Recognising a mixed surface: a minibinder against a bacterial pyrophosphokinase

The target is a bacterial 2-amino-4-hydroxy-6-hydroxymethyldihydropteridine pyrophosphokinase, an enzyme of folate biosynthesis. The chemical problem is a site of mixed character. Greasy side chains (Val19, Ile20, Leu23, Val35, Phe38, Phe39, Phe125) lie among charged ones (Arg15, Asp17, Arg24, Glu27, Glu129), and an exposed strand around Phe38 and Thr40 offers backbone groups for pairing. A binder must cover the grease, answer the charges and line up with the strand, all at once.

Target: MERVFIAIGSNKGRRSDNVIDALRKMERGIAIRKVSPFFTTPPAEGAKGGVFINGAIEGVTSLSPDKLLLFLHGIEKSMGREFPHKIGDERTIDLDIIFYGNRIIKTETLTIPHHRYRTRNFMVFPLYEIAPDISDPETGETISDIYLRLVKNGNY

The starting design is a minibinder of 67 residues.

Starting design: MIKRRVVSIEEVPEEERKELLAKYERVVKHFGDPGIMMWRNLDDNIMYELEPDPEDPTKFRVTIFEL

Modelled complex:
């Protein structure tokens, strides 16, 4: 069993319903231990679609990293996400692995920790709300360290 | 189909209401005006959606989703 952190986002259709449906489906493969607040953010300049709703969960899974990725992709597909998708496309649901235990994984299909999370306030703030004291296994920083850097730099 | 009902923030039980408002304040502090916040207490099958009331932005509207 491994401790995992999954980012969740939606900016298409009924976003609140999409978050709820995704959480229900994730429970089939992940024992959810903590749920962050989910909150809307303004669309990024040039982005298509409405505002995002974003959040994260902490859970425990027996799925390997590759099987977890396939499981999450299966949920996204079942909810109507197209693959491959174009940059800026509206998304019924996005499910991203941020951490898988303390593992560092860099393969053709999987990068853990998530390679962009440290600069994304919509990923860092949910982690800060549920697990501020965990450390990034790649950099050694706590989530609190990363959060405070984002706030100081105005990237919140 | 997800069941939902809309209530005023005052109709939410006091302990949940305090927790929701505290979480909303932290989101506001970090993001400014978030608009909508959702949160689930894992002790029950309910998810809350909190937003400024469209008819009175000094108040909150709460949607309760039954999971």
């Amino acid at each position: 069993m491994e401790r995992v952190f999954i980012a969740i986002g939606s900016n298409k259709g009924r976003r609140s319903d999409n978050v709820i449906d995704a959480l229900r489906k994730m429970e089939r493969g992940i024992a959810i231990r903590k749920v962050s607040p989910f909150f809307t953010t303004p669309p990024a300049e040039g982005a298509k679609g409405g505002v995002f709703i974003n959040g994260a969960i902490e859970g425990v899974t027996s799925l390997s990293p590759d099987k977890l990725l396939l499981f999450l992709h299966g949920i996204e597909k079942s909810m109507g996400r197209e693959f491959p998708h174009k940059i800026g496309d509206e998304r019924t649901i996005d499910l991203d692995i941020i951490f898988y235990g303390n593992r560092i994984i860099k393969t053709e299909t999987l990068t853990i920790p998530h390679h962009r999370y440290r600069t994304r306030n919509f990923m860092v703030f949910p982690l800060y709300e549920i697990a501020p004291d965990i450390s990034d296994p790649e950099t050694g920083e706590t989530i609190s360290d990363i959060y405070l850097r984002l706030v100081k730099n105005g990237n919140y | 189909m997800i069941k939902r009902r809309v209530v005023s923030i005052e109709e939410v039980p006091e302990e949940e209401r305090k927790e929701l408002l505290a979480k909303y304040e932290r989101v506001v502090k970090h993001f400014g005006d978030p608009g909508i916040m959702m949160w689930r207490n894992l002790d029950d099958n309910i998810m809350y959606e909190l937003e400024p009331d469209p008819e009175d932005p000094t108040k909150f509207r709460v949607t309760i989703f039954e999971l």

In its modelled complex, binder strand residues Ile36 and Met38 pair through their backbones with the target's Thr40 and Phe38. A binder helix places Val27, His30 and Phe31 against target aromatics, while Arg26 forms a salt bridge with target Glu129. Binder Leu42 covers the target's strand from Ile32 to Val35, and Met47, Phe65 and Leu67 gather around target Ile20. All structures here, and all gains, losses and ties in affinity, are computed estimates, not measurements. Each mutant below is compared with the parent sequence, meaning the best design up to that point.

1. The mutant F31W + F65L alters two aromatic residues. Phe31, on the binder's helix, packs against the target's Phe39, Thr41, Asn121 and Phe125; Phe65, on the last strand, rests on target Ile20. The mutant ranks lower, and the parent sequence stays. Trp31 gives up Thr41 and reaches Phe122 instead, while Leu65 keeps Ile20. Nearby, binder Met47 loses target Leu23 and Phe38. Tryptophan's extra bulk may fit poorly in a pocket already filled by phenylalanine, though the two changes cannot be separated.

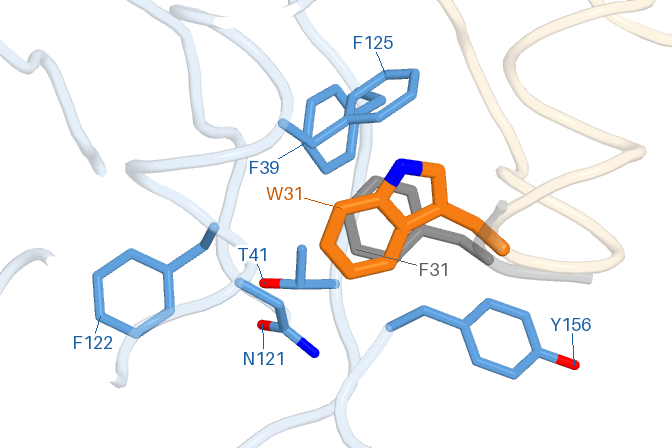
Close-up of F31W, with the old side chain in gray, the new one in orange and target residues including Phe39, Asn121, Phe122 and Phe125 in blue. Dashes in these pictures mark polar contacts in a single prediction; the discussion ignores those that don't recur across predictions.

2. Next comes R40K + E49L, on two neighbouring binder strands. Arg40 makes a salt bridge with target Glu27, and Glu49 hydrogen-bonds to target Ser16. Predicted affinity falls, so neither change is kept. Lys40 lies against target Val35 without the salt bridge, and Leu49 touches Ser16 but cannot hydrogen-bond through its side chain. Losing two polar interactions at once is a plausible cause; how much each matters is unresolved.

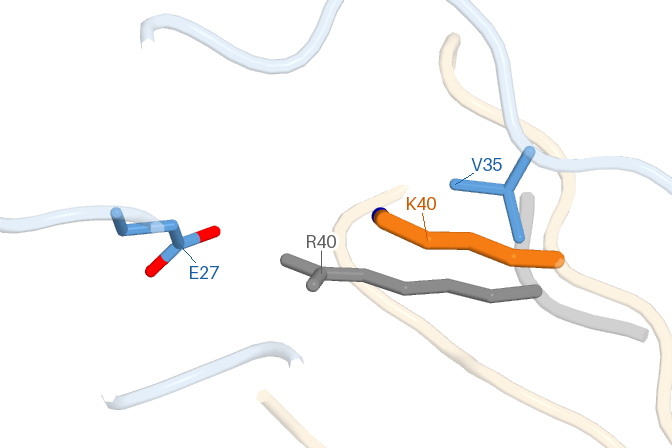
Close-up of R40K beside the target's Glu27 and Val35.

3. D33V acts in the loop between the binder's helix and its second strand. Asp33 has no steady contact with the target. By the model, the mutant is less likely to bind, and the parent sequence is unchanged. Val33 only grazes target Thr40 and Pro42, and the side chain of binder Trp39 loses its hydrogen bond to the backbone of target Val35. Swapping a charged loop residue for a greasy one that finds little to cover may be part of the cost, but the contacts give no firm explanation.

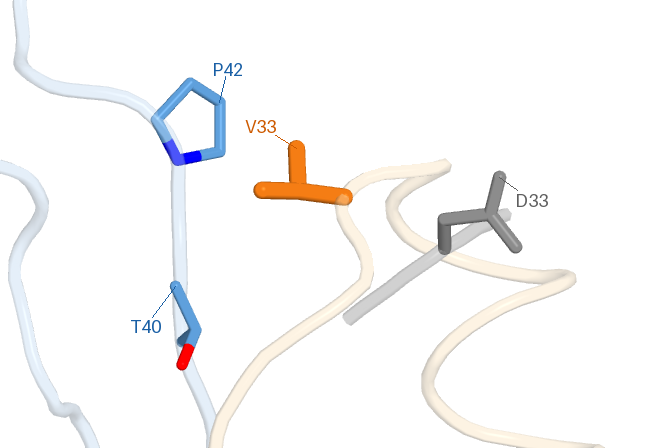
Close-up of D33V near the target's Thr40 and Pro42.

4. G35E sits two residues further along the same loop. Gly35 has no side chain to offer and makes only slight contact with target Thr40. This mutant ranks higher and becomes the new parent sequence. Glu35 forms a salt bridge with target Arg15, packs against Thr40 and hydrogen-bonds to it through its own backbone. A negative charge set beside a positive one is the likely reason, and because the change was made alone, the predicted gain belongs to it.

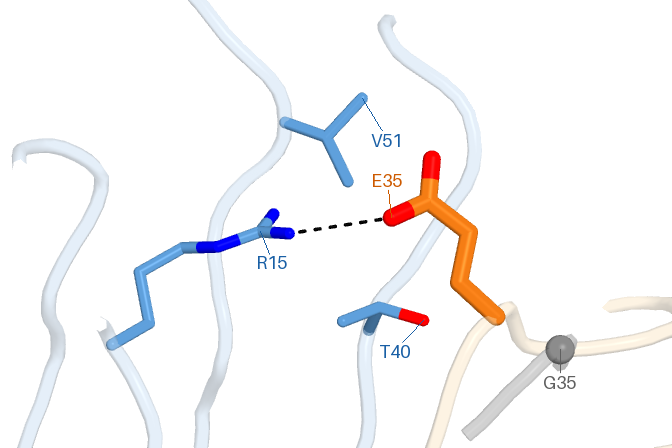
Close-up of G35E with the target's Arg15, Thr40 and Val51.

5. The mutant L42P + E49D returns to the binder's strands. Leu42 spreads over target residues Ile32, Arg33, Lys34 and Val35, while Glu49 holds its hydrogen bond to Ser16. The modelled interaction becomes much weaker, and both changes are dropped. Pro42 has no steady contact with the target, whereas Asp49 still hydrogen-bonds to Ser16. The helix suffers too, as binder Arg26 and Val27 both lose target Phe125. The vanished contacts of Leu42 are the clearest suspect, although the pair was tested only together.

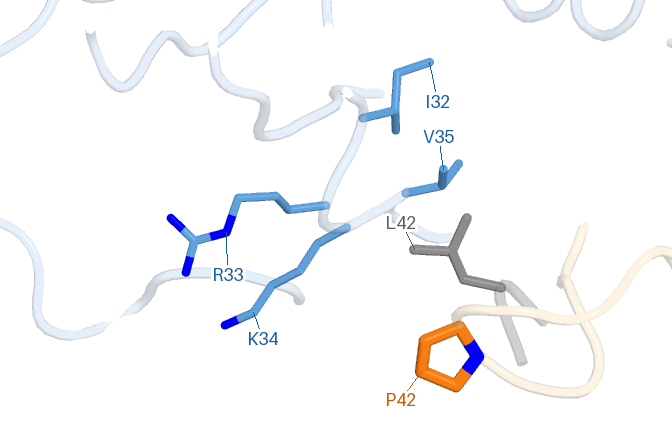
Close-up of L42P against the target's Ile32, Arg33, Lys34 and Val35.

6. R40Y + E49Q removes a charge from each of two binder strand positions. Arg40 pairs with target Glu27 and also packs on Val35; Glu49 hydrogen-bonds to Ser16. Predicted affinity rises, and both changes enter the parent sequence. Tyr40 gives up the salt bridge but stays on Val35, and Gln49 keeps the hydrogen bond. Binder Met38 now also covers target Val19 and Phe38. An uncharged aromatic ring may suit this greasy patch better than arginine did, but contact with Val35 cannot be the whole story, since Lys40 had it as well. The credit is shared between the two changes.

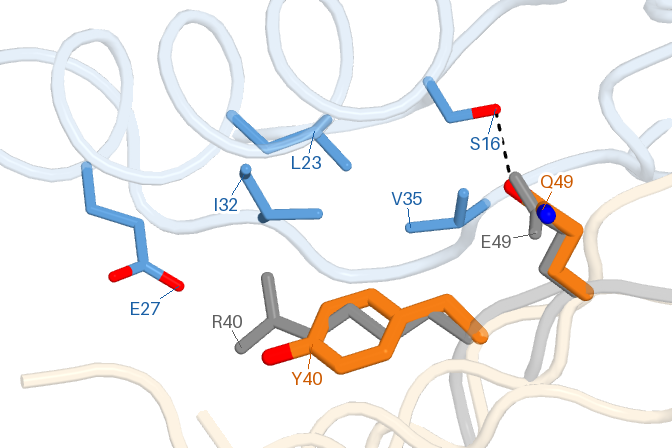
Close-up of R40Y and E49Q with the target's Ser16, Glu27, Val35 and neighbouring residues.

7. F31L replaces the helix phenylalanine with a smaller, non-aromatic residue. In the current parent sequence, Phe31 touches the target's Phe39, Thr41, Asn121, Phe125 and Tyr156. The change is expected to hurt, and Phe31 stays. Leu31 keeps Phe39, Asn121 and Phe125 but loses Thr41 and Tyr156. The smaller side chain probably fills the pocket less completely, and it brings no aromatic ring to a site rich in them.

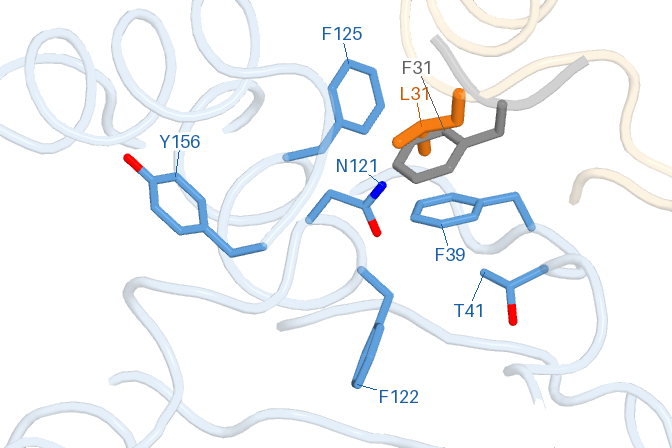
Close-up of F31L among the target's Phe39, Thr41, Asn121, Phe125 and Tyr156.

8. H30L + I46K pairs a helix change with a strand change. His30 packs against target Phe125, Tyr147 and Tyr156 and hydrogen-bonds to Tyr147; Ile46 has no steady target contact. The mutant ranks far lower, and the parent sequence holds. Leu30 keeps Phe125 and Tyr147 but loses Tyr156 and the hydrogen bond, while Lys46 still touches nothing on the target. Elsewhere, binder Leu42 loses part of its cover over Ile32 and Lys34. The lost hydrogen bond may contribute, as may a charge placed where a greasy residue stood; the test does not divide the blame.

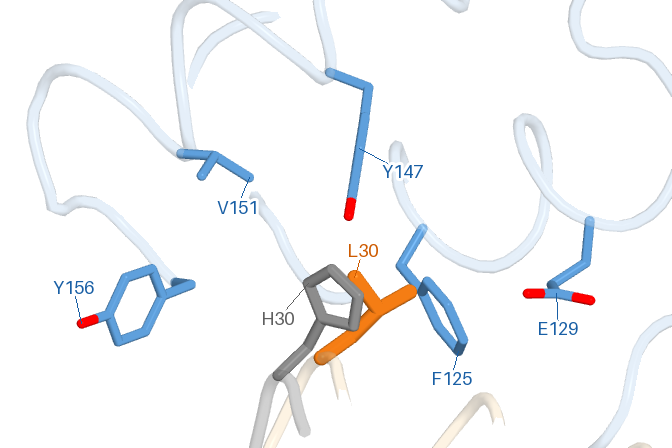
Close-up of H30L with the target's Phe125, Glu129, Tyr147 and Tyr156.

9. E16M lies early in the binder's helix, where Glu16 has no steady contact with the target. The model sees essentially no difference, and the parent sequence is retained. Met16 also stays clear of the target. Binder Trp39 regains its hydrogen bond to the backbone of Val35, while Met38 loses Val19 and Phe38, so the rearrangement has no clear net direction. A position this far from the interface has little direct means of affecting it.

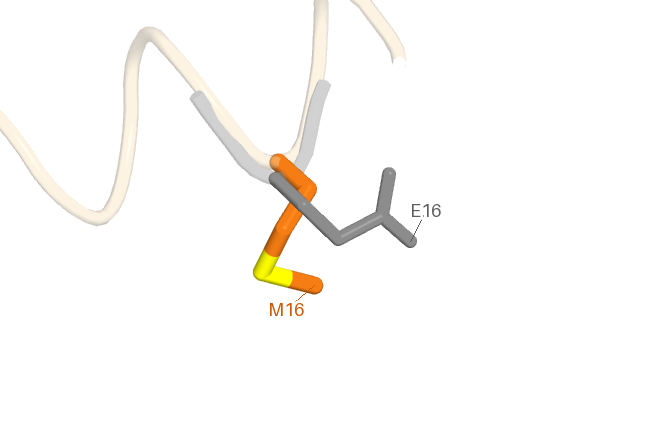
Close-up of E16M, where no target residue is near enough to be drawn.

10. P34A trims the loop residue just before Glu35. Pro34 lightly touches the target's Phe39 and Thr40. Predicted affinity falls, and the proline remains. Ala34 makes only slight contact with Thr40, and binder Met38 loses Val19. So little direct contact is at stake that the cause may lie in the loop itself: proline is stiffer than alanine and may help hold the neighbouring residues in place.

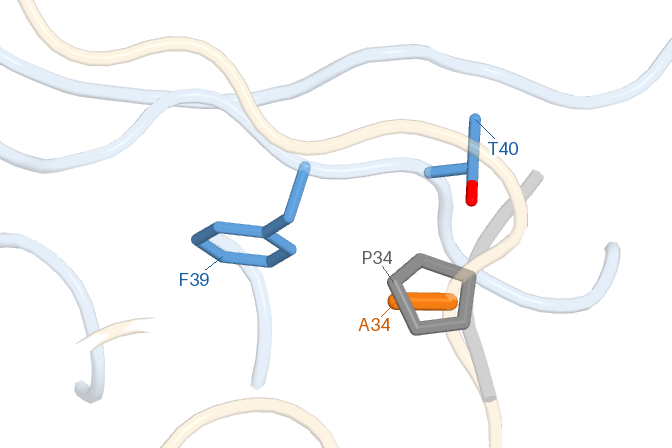
Close-up of P34A near the target's Phe39 and Thr40.

11. H30L + R61I brings leucine back to position 30, now with a change on the last strand. His30 has the same aromatic contacts and hydrogen bond to target Tyr147 as before; Arg61 has no steady target contact. By the model the mutant is less likely to bind, and it is set aside. Leu30 keeps Phe125, Tyr147 and Tyr156 but not the hydrogen bond, and Ile61 remains out of reach of the target. The missing hydrogen bond is one candidate, and the loss of a charged residue at position 61 is another.

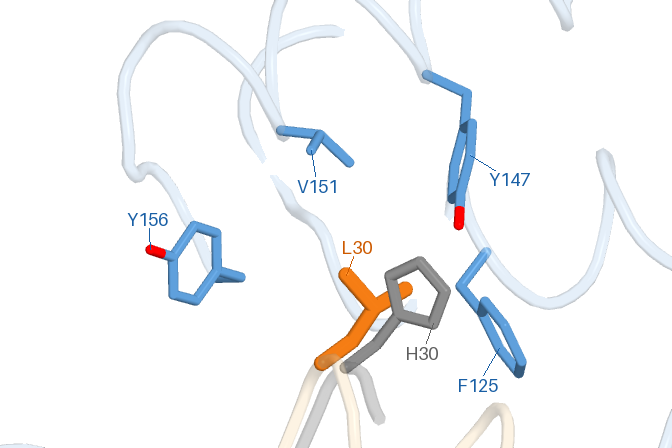
Close-up of H30L with the target's Phe125, Tyr147, Val151 and Tyr156.

12. F65E puts a negative charge on the binder's last strand, where Phe65 rests on target Ile20. The mutant ranks lower, and Phe65 stays. Glu65 loses Ile20 and ends up close to target Asp17, a residue of the same charge. Both effects point the same way: a greasy contact is given up and an electrostatic repulsion probably takes its place.

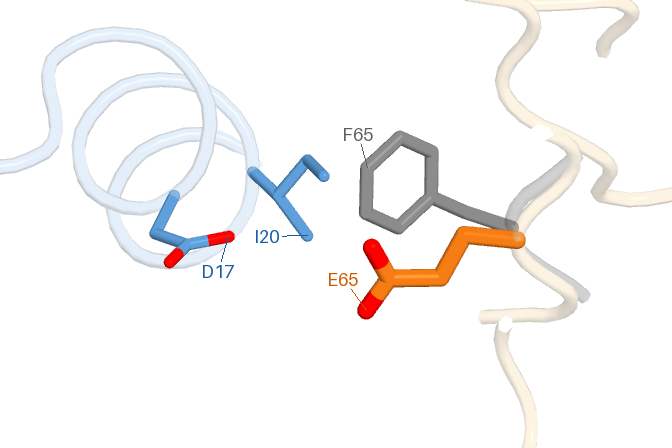
Close-up of F65E with the target's Asp17 and Ile20.

13. P13E + E19I changes the loop before the binder's helix and a residue within the helix. Neither Pro13 nor Glu19 has a steady contact with the target. The modelled interaction weakens greatly, and neither change is carried forward. Glu13 and Ile19 also make no steady contact, yet the helix's own contacts shift: Lys23 loses target Pro37, Arg26 loses Glu129 and Val27 loses Phe125. The damage therefore seems indirect, perhaps a displaced helix, but the contacts do not show which change is responsible.

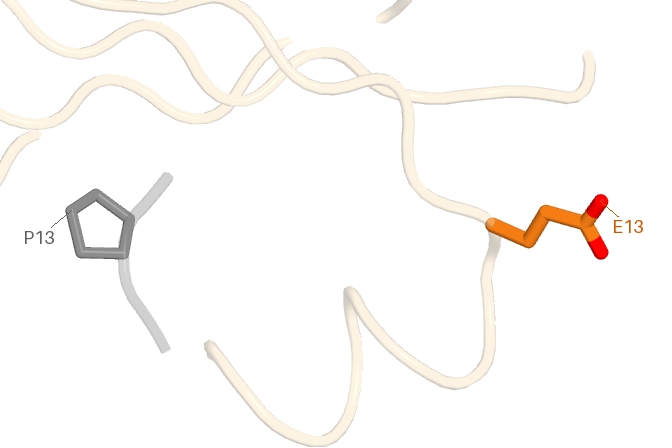
Close-up of P13E, with the old binder laid onto the new pose and no target residue near enough to be drawn.

14. F60L is a modest reduction in size on the last strand. Phe60 has no steady contact with the target. Predicted affinity is practically unchanged, and the parent sequence stands. Leu60 does not reach the target either. Trp39 gains contacts with Val35 and Pro37 while Met38 loses Val19 and Phe38. One greasy residue replacing another away from the interface would be expected to matter little.

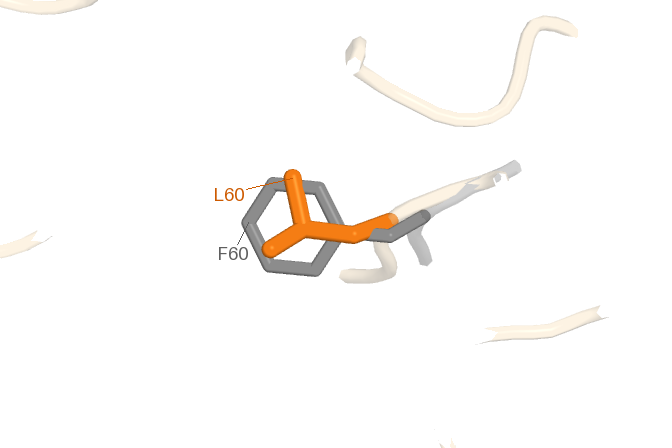
Close-up of F60L, where no target residue is near enough to be drawn.

15. M37F places an aromatic ring on the binder's second strand, where Met37 packs against target Pro37. The outcome is a tie by the model, so methionine is kept. Phe37 holds the same contact with Pro37, although binder Leu42 loses some of its cover over Lys34 and Val35. Both side chains are large and greasy, which may be all that this spot asks for.

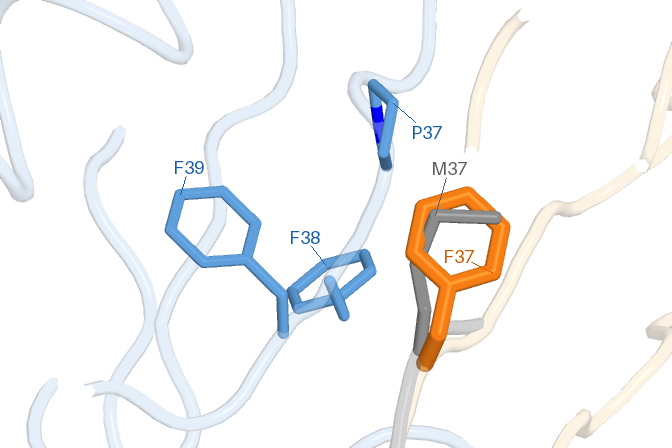
Close-up of M37F with the target's Pro37, Phe38 and Phe39.

16. L42V tests position 42 by itself. Leu42 covers the target's Ile32, Arg33, Lys34 and Val35. The mutant ranks lower, and leucine is retained. Val42 touches only Val35. Trp39 regains its hydrogen bond to the backbone of that residue, but this does not make up the predicted loss. Valine is still greasy, so the shortfall is most likely one of size and reach.

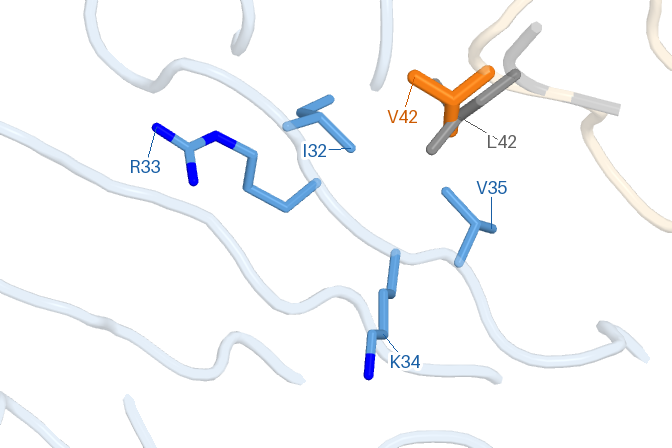
Close-up of L42V against the target's Ile32, Arg33, Lys34 and Val35.

17. V28A + H30L combines two helix changes. Val28 has no steady target contact, while His30 packs on Phe125, Tyr147 and Tyr156 and hydrogen-bonds to Tyr147. The model places this mutant level with the parent sequence, which stays as it was. Leu30 keeps only Phe125, and even the salt bridge between binder Glu35 and target Arg15 disappears. Binder Arg26 gains Phe125. These losses would suggest a weaker complex, so the contacts do not explain the tie.

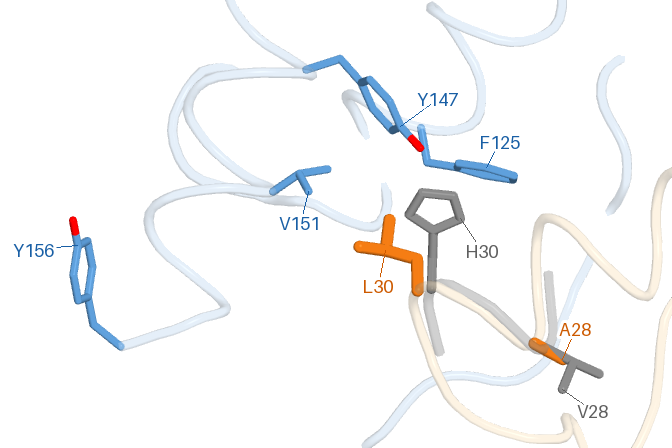
Close-up of H30L and V28A with the target's Phe125, Tyr147, Val151 and Tyr156.

18. H30N tries a smaller polar residue at the same helix position, in place of His30 with its aromatic neighbours and its hydrogen bond to target Tyr147. Predicted affinity neither rises nor falls appreciably, and histidine remains. Asn30 still packs on Phe125, Tyr147 and Tyr156 and still hydrogen-bonds to Tyr147. Since both side chains are polar and keep the same partners, a similar ranking is unsurprising.

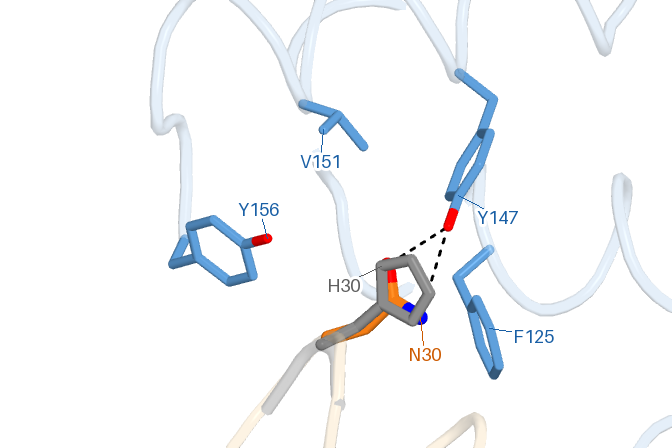
Close-up of H30N with the target's Phe125, Tyr147, Val151 and Tyr156.

19. F31Y + P34M changes the helix aromatic and the loop proline together. Phe31 packs on Phe39, Thr41, Asn121, Phe125 and Tyr156; Pro34 lightly touches Phe39 and Thr40. The mutant is much less likely to bind, by the model, and the parent sequence is unchanged. Tyr31 loses Tyr156 but hydrogen-bonds to the backbone of Asn121, and Met34 packs on Phe39. Meanwhile Val27 loses Phe125 and Glu35 loses its salt bridge with Arg15. The new contacts evidently do not compensate; an added hydroxyl in a greasy pocket may be one cost, but the two changes are not separated.

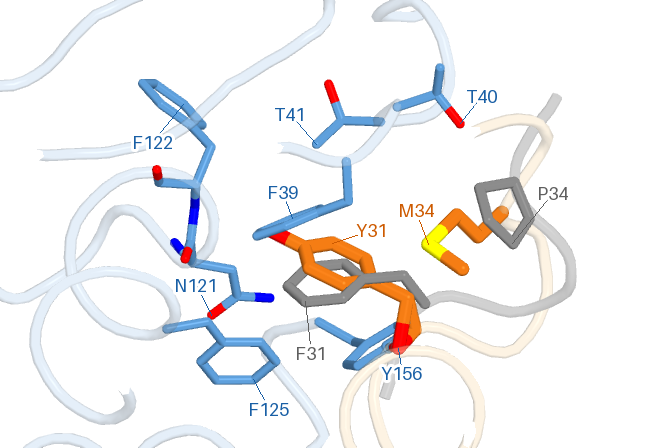
Close-up of F31Y and P34M with the target's Phe39, Thr40, Asn121, Phe125 and Tyr156.

The best design overall is therefore the starting sequence with G35E + R40Y + E49Q. It ranks far higher than the start, and the model is confident of its predicted interface.

Final design: MIKRRVVSIEEVPEEERKELLAKYERVVKHFGDPEIMMWYNLDDNIMYQLEPDPEDPTKFRVTIFEL

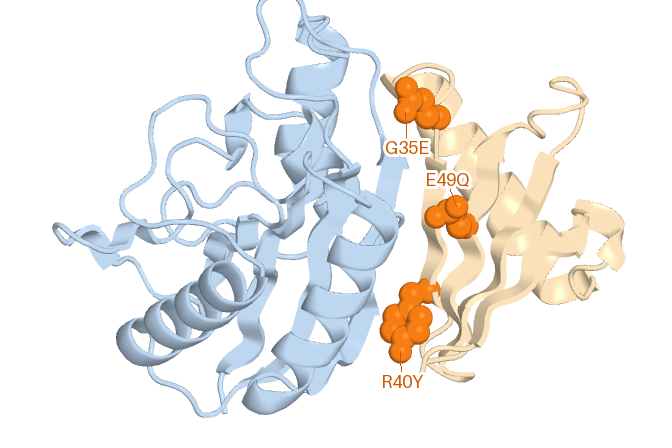
The whole final complex, with the target in pale blue, the binder in pale orange and the side chains that differ from the start as orange spheres.

What this target wants from a binder, as far as the predictions go, is a greasy core with a few well-placed polar contacts around it. At position 31 they favor phenylalanine, which sits among the target's Phe39, Thr41, Asn121, Phe125 and Tyr156. Leucine alone ranks lower, and tryptophan and tyrosine do so in company with other changes. At position 42 they favor leucine, whose reach across Ile32 to Val35 valine does not match; proline fares far worse, though in a pair. Position 65 calls for a greasy residue over Ile20, and a negative charge there, near Asp17, is best avoided. Position 37 accepts either methionine or phenylalanine against Pro37.

Among the polar positions, the clearest lesson is glutamate at 35, facing target Arg15. At 40 and 49, tyrosine and glutamine are favored as a pair, with glutamine keeping the hydrogen bond to Ser16. Keeping that bond is not sufficient, since the mutant with aspartate at 49 also had it and ranked far lower alongside L42P. Position 30 stays open: asparagine matches histidine, while leucine ranges from level to far lower depending on its companion change.

The loop before the second strand deserves care. Asp33 and Pro34 touch the target little or not at all, yet replacing either one alone lowers predicted affinity. Distance from the target is no guarantee of safety either: E16M and F60L are neutral, but P13E + E19I is strongly unfavorable and disturbs the helix's contacts. The predictions favor filling the aromatic pocket without overfilling it, keeping leucine's reach at 42, matching charge with opposite charge, and leaving the supporting loops alone unless a change there has been tested by itself.